# Shaping a minibinder for a Streptomyces lipoprotein

Target, a Streptomyces lipoprotein: MLHVARASVLAATCLSLVACSGGDGQSDPHPSPSTALTFGQTADTAGASGKGTAQITPETLVYVDKAGAGAPERGLFAVVAFRAGNRAEESVTTTAAQGGFRWKTLDGKTIKAGNSAGAGRIAPIGFNDGGGKPVVRAHTHQVDTVAFDITRVEKGGTLVYVDGDGVAFRWKVPSTDSGPTANALKAALK

Starting binder: SLSGYLVLIFALRYLVAQRYRDDDDSDDFSPEERRRRRFLRAFYQARLDMIRRAADRGDEARTRAGLRSILSSLGVRNPDESMERAIAEVRA

Modelled complex:
Amino acid sequence: MLHVARASVLAATCLSLVACSGGDGQSDPHPSPSTALTFGQTADTAGASGKGTAQITPETLVYVDKAGAGAPERGLFAVVAFRAGNRAEESVTTTAAQGGFRWKTLDGKTIKAGNSAGAGRIAPIGFNDGGGKPVVRAHTHQVDTVAFDITRVEKGGTLVYVDGDGVAFRWKVPSTDSGPTANALKAALK
Amino acid sequence: SLSGYLVLIFALRYLVAQRYRDDDDSDDFSPEERRRRRFLRAFYQARLDMIRRAADRGDEARTRAGLRSILSSLGVRNPDESMERAIAEVRA
């Protein structure tokens, strides 16, 4: 095992090989066993353009076949509710509204958050003073959602979040509704 | 104490309901904004339900952690001080 752990990432994460290529570019891509996080676990991520640190915690997943009057184009909306936190004295902007979240299906397909008009209208949702911008003020957090338009067989897989330094963080995605507020979120989406 | 936490939970339920209302006669919210308010209101109310259940079980650690999180989300800069103040006021 590379104990140099060129995977010594700038944030404390379980992504063992993300930093194996230092500096100027990717060296040999070399998959190794890694433990994806589970929903409820927090990743310390770099803010947009590498500025600041945001604590990203996906907590709740629901699968719905409509969101209000909106219908998915591919069969289901997969909706993830997450917290974005900031422990520092300066605001941090997350990459959540800039394509940071992606869904990797079990068969390897990558789906971007907001990949349909309906999914885009669900996510992301912010309530900070910036009118829904992905900016988290000092010493606070916001609750937001991201959504994916998927087929029914694409349930499960891996939620990927790419931070402002290009570092990828991964969470296992349940194949059924999951999380402490799943029933309430599902009801609110009706 | 349990009584202090329950008062704070009740007050937070009210504040969440007011902050994320989506059917005020004077509002002009778009359908997207109404959905956003409905989502956030339901999310925070469900989290307060979880905190209430922890409080009912006497699980002070989970109760305080949950309240700290909600207070932080609503912009309170010192959640622990707010909790201690609410507890002190109930005892008085």

All structures and outcomes here are computed predictions, not laboratory measurements.

## The binder's second and third helices

Q: What does F39→Y + F43→Y + A46→H do in the binder's second helix?

A: It scores far above the start and becomes the running best. The binder shifts. Where its F39 touched target I125 and A188, Y39 nestles among target A81, T145, T181, A184 and L185, hydrogen-bonding to T181. Binder Y43 stays against target V143, and binder H46 reaches target P180 as well as T181. Binder R47 loses its salt bridge to target E59. No single mutation can take the credit.

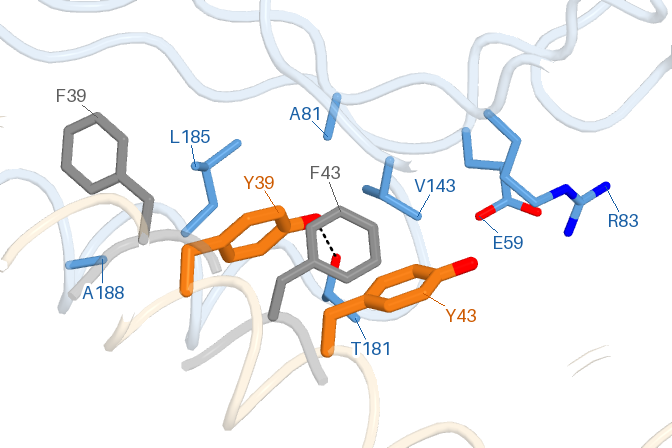
F39→Y + F43→Y, old side chains gray and new orange, with target V143, T181 and L185 in blue. Each close-up shows one of several predicted models, with close polar atoms joined by dashes; some don't hold up in repeat predictions, and the text doesn't count them.

Q: How does S73→G, in the third helix, fare?

A: It is predicted to improve binding and is carried forward. Serine grazed target T140 and H141; glycine grazes only H141. Binder Y44 gains a hydrogen bond to that histidine, perhaps because removing the side chain makes room.

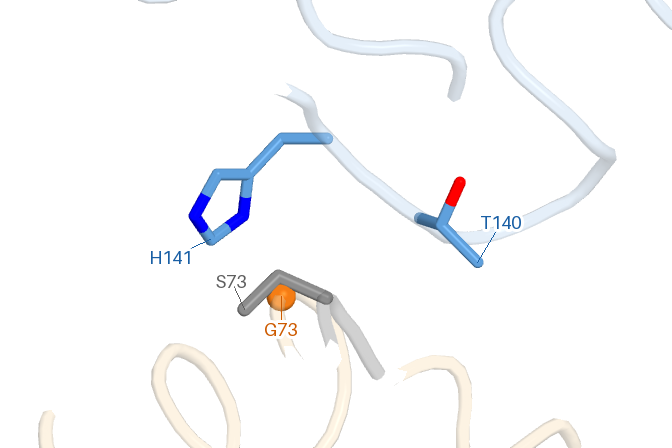
S73→G beside target T140 and H141.

## Around binder position 39

Q: What follows from Y39→M?

A: The design scores far below the running best. The binder can no longer be placed reliably. Methionine is hydrophobic but flexible, and probably replaces neither the ring's fit against target A184 and L185 nor the hydroxyl's bond to target T181.

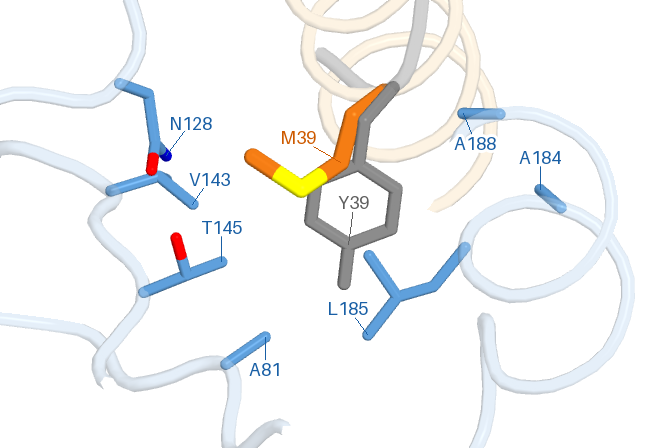
Y39→M with target A81, T145 and L185.

Q: And Y39→E + S69→A + E84→L, spread over three helices?

A: Binding is predicted to be greatly impaired, with no dependable bound arrangement. Binder S69 only brushed target H141 and binder E84 had no lasting contact, so suspicion falls on the charge replacing the tyrosine.

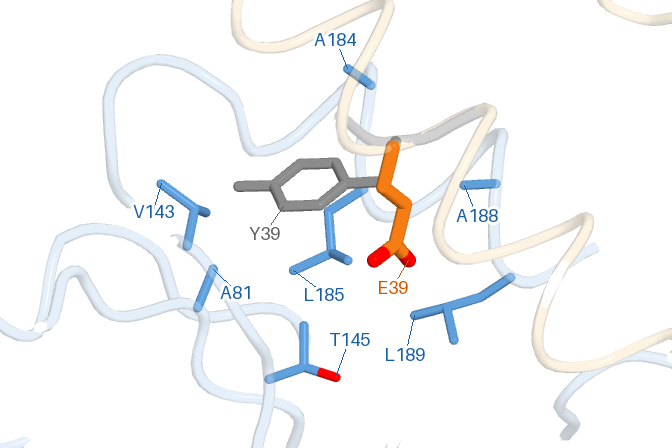
Y39→E, overlaid on the earlier pose, with target A81, A184 and L185.

Q: Where does R35→T + Y39→H + Y44→F land?

A: Far below the running best, with its placement uncertain. Binder R35 lay against target A188 and L189, and threonine is much shorter. Histidine offers a smaller ring than tyrosine, while phenylalanine lacks the hydroxyl for bonding to target H141. Any of these could contribute.

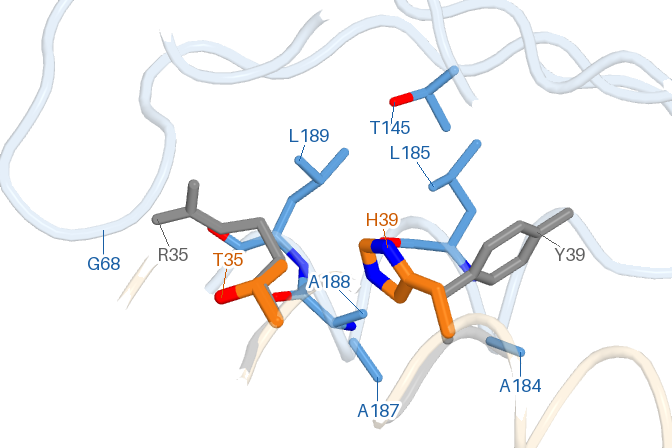
Y39→H + R35→T, overlaid on the earlier pose, with target L185, A188 and L189.

Q: What about L40→Q + Y43→S + H46→F, along the second helix?

A: These mutations are predicted to impair binding severely, leaving no trustworthy pose. Binder L40 and Y43 covered target V143, Y43 also hydrogen-bonded to target E59, and binder H46 rested on target T181. Polar replacements at 40 and 43 plausibly strip away that hydrophobic cover.

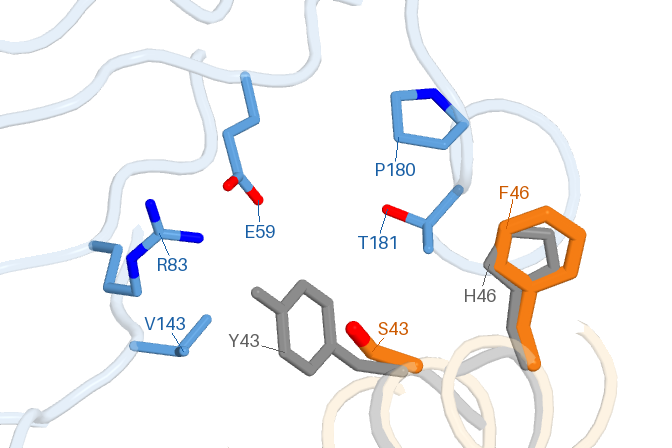
H46→F + Y43→S, overlaid on the earlier pose, with target E59, V143 and T181.

## The second helix and its flanks

Q: How does R35→V + R36→I + S69→W compare?

A: It scores level with the running best and is not kept. Valine preserves the contacts with target A188 and L189, and isoleucine trades target G126 for I125 and D144. Tryptophan lies against target R83 and H141, hydrogen-bonding to the histidine that serine merely skimmed. Added contacts need not improve a design.

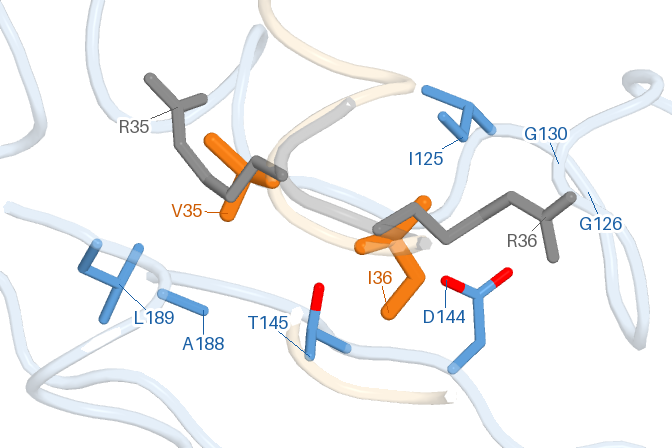
R36→I + R35→V with target I125, D144, A188 and L189.

Q: What comes of R77→E, a charge reversal in a binder loop?

A: Predicted binding is essentially unchanged, so the running best stands. Arginine only grazed target H139, and glutamate finds no steady partner. The binder shifts, moving its R36 from target G126 to I125.

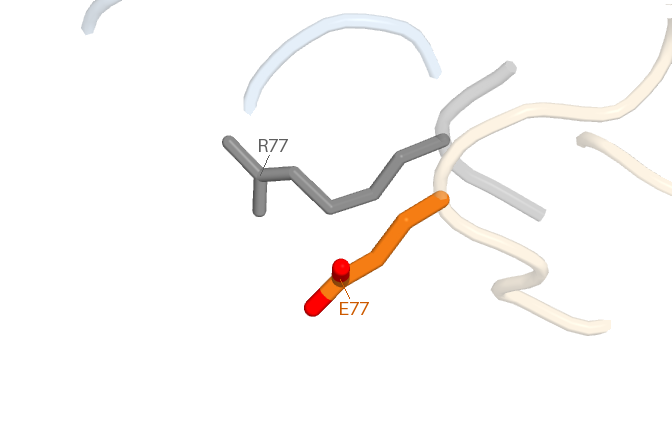
R77→E, with no target residue near enough to draw.

Q: What is the effect of Y39→E + L40→R + S72→A?

A: The design falls far below the running best and has no reliable pose. Charges replace side chains that lay against target L185 and V143, probably a poor match for those nonpolar surfaces. Alanine also lacks the hydroxyl that bonded to the backbone of target H139.

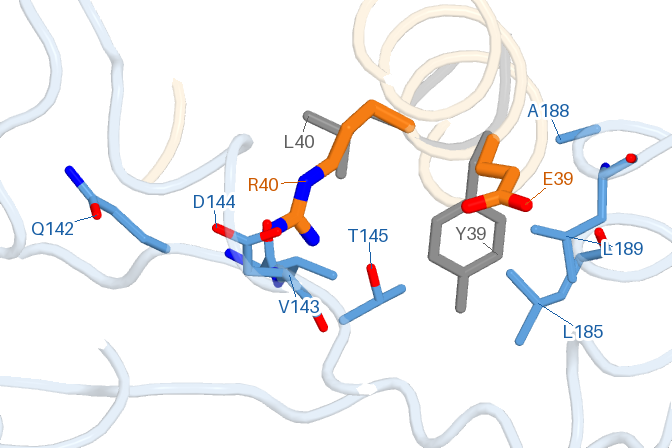
Y39→E + L40→R, overlaid on the earlier pose, with target V143, T145 and L185.

Q: How about R19→N + Y43→T + H46→D?

A: A large loss of binding is predicted, and the new contacts cannot be trusted. Binder R19, in the first helix, hardly reached target D129. Losing the rings that rested on target V143 and T181 seems the likelier cause.

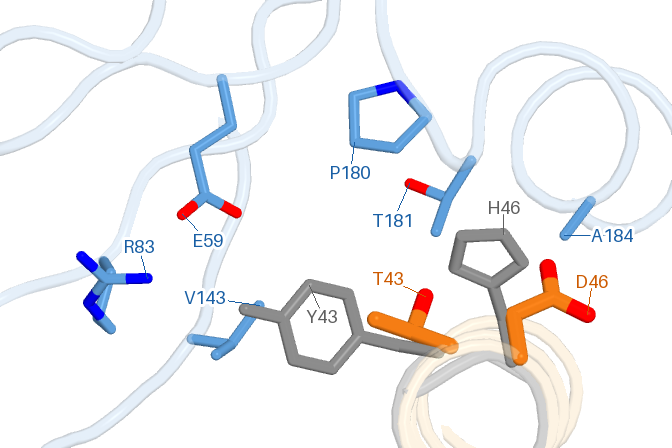
Y43→T + H46→D, overlaid on the earlier pose, with target E59, V143 and T181.

Q: Where does R35→L + Y43→H + G73→H stand?

A: It scores far below the running best, with no convincing placement. Histidine at 43 may be too short to reach target E59 as tyrosine did, while histidine at 73 may crowd target H141. Neither effect is separated from the mutation at 35.

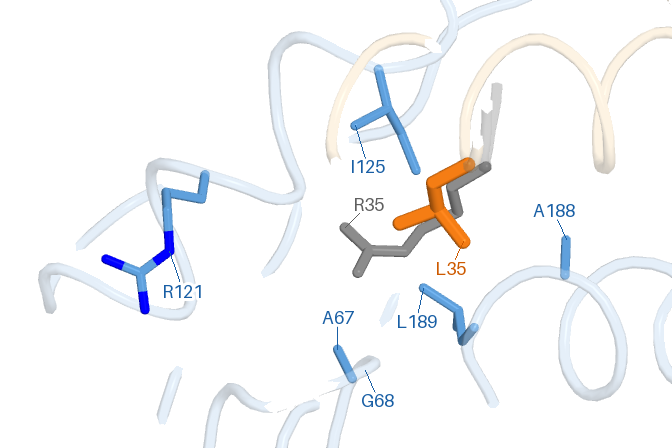
R35→L with target I125, A188 and L189.

Q: What happens with E32→R + S69→E + S82→A?

A: The result about matches the running best, which stays. In a shifted pose, binder R32 only skims target R121 and I125, where glutamate sat closely. Binder E69 gains a salt bridge to target R83 but approaches the like charge of target E59, so the effects may cancel. Binder position 82 makes no steady contact either way.

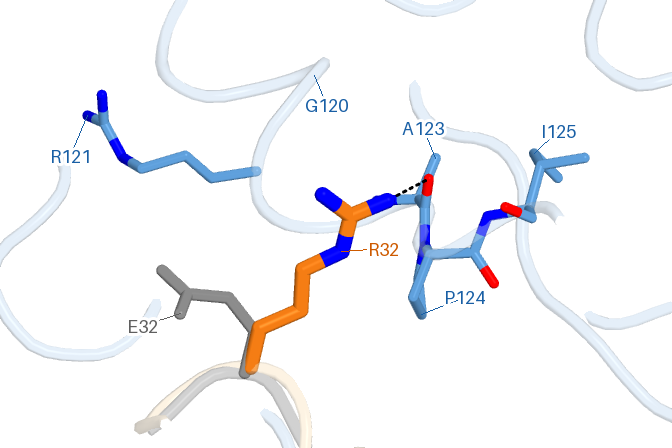
E32→R, with the old binder overlaid on the new pose, near target R121, P124 and I125.

Q: What does I51→V + I70→V + R77→E bring?

A: It scores above the running best and takes its place. Binder E77 now forms a salt bridge with target R137, binder G75 bonds to that arginine through the backbone, and binder S72 gains hydrogen bonds to target H141. Neither trimmed side chain steadily touches the target. Since R77→E alone was neutral, the valines may adjust the helices so that the loop can engage.

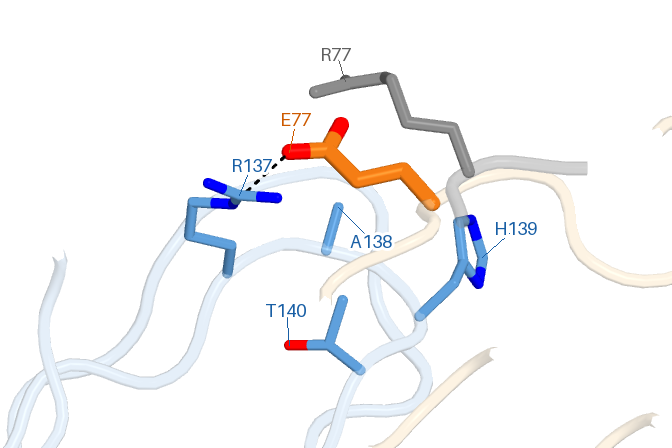
R77→E with target R137, A138, H139 and T140.

## Along the second helix and out to the loop

Q: How does Y39→N + H46→T + S69→N turn out?

A: It is predicted to impair binding sharply, leaving the pose unresolved. Binder S69 only brushed target R83 and H141. More likely, the smaller side chains at 39 and 46 cannot replace the rings around target T181.

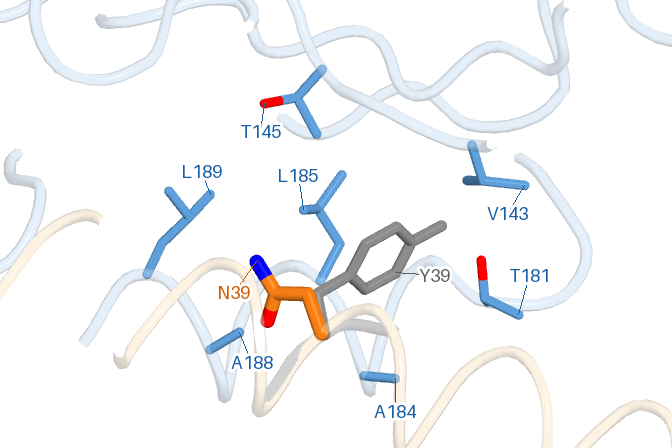
Y39→N, overlaid on the earlier pose, with target T181, A184 and L185.

Q: And Y39→E by itself?

A: It scores far below the running best. This mutation alone suffices to make the placement unreliable, presumably because it removes the ring and brings a charge to the nonpolar patch of target A81, A184 and L185.

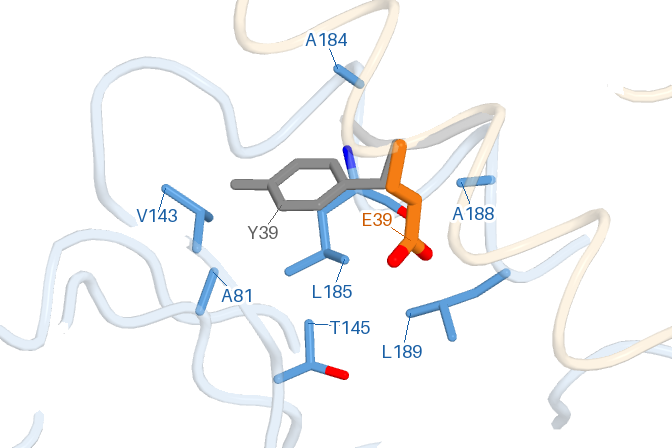
Y39→E, overlaid on the earlier pose, with target A81, T145 and L185.

Q: What does Y44→E do?

A: It is predicted to impair binding, though less drastically. Tyrosine hydrogen-bonded to target H141, whereas glutamate scarcely meets it, perhaps for lack of reach.

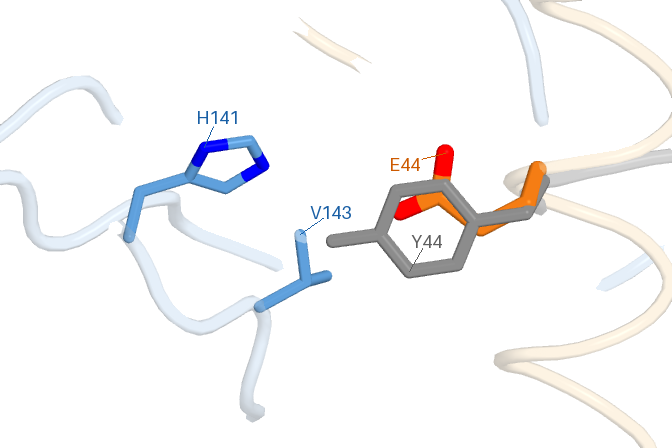
Y44→E beside target H141 and V143.

Q: How does E32→S + R38→V + E77→M fare?

A: It roughly ties with the running best and is not adopted. Serine bonds to the backbone of target R121, the residue glutamate leaned on. Valine touches target A188, whose backbone arginine hydrogen-bonded. Methionine gives up the salt bridge but lies along target R137 and A138, which may compensate.

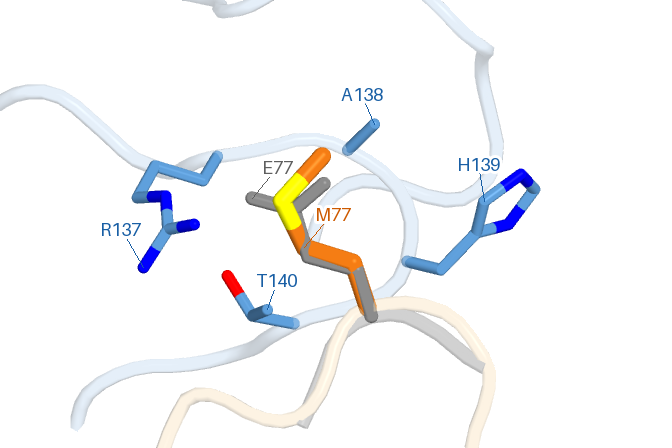
E77→M with target R137 and A138.

Q: What about E32→A?

A: Predicted binding hardly moves, and glutamate stays. Alanine only grazes target R121 and P124, suggesting that glutamate's closer contact with R121 contributes little.

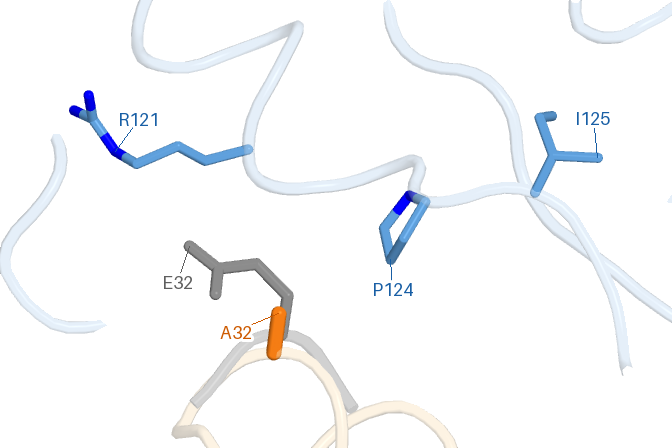
E32→A with target R121, P124 and I125.

## The whole interface

The best design carries F39→Y + F43→Y + A46→H + I51→V + I70→V + S73→G + R77→E. It scores far above the start, with a confidently predicted interface.

Its sequence: SLSGYLVLIFALRYLVAQRYRDDDDSDDFSPEERRRRRYLRAYYQHRLDMVRRAADRGDEARTRAGLRSVLSGLGVENPDESMERAIAEVRA

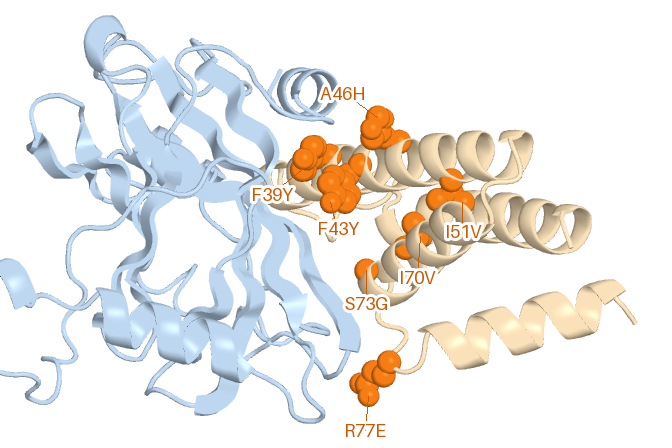
The final complex, target pale blue and binder pale orange, with side chains that differ from the start as orange spheres.

The predictions favor a second helix built around tyrosine at binder position 39, its ring against a largely nonpolar patch and its hydroxyl bonded to target T181. They also favor binder Y44 reaching target H141. Binder L40, Y43 and H46 cover target V143 and T181, although their value is only seen in combination.

Beyond that helix, they favor glycine at binder position 73 and, together with valines at 51 and 70, glutamate at 77 facing target R137. Binder positions 32, 35, 36, 38, 69 and 77 tolerate some variation. The changes to avoid are methionine or glutamate at 39, glutamate at 44 and, judging from combined mutations, smaller polar side chains at 39 or 43.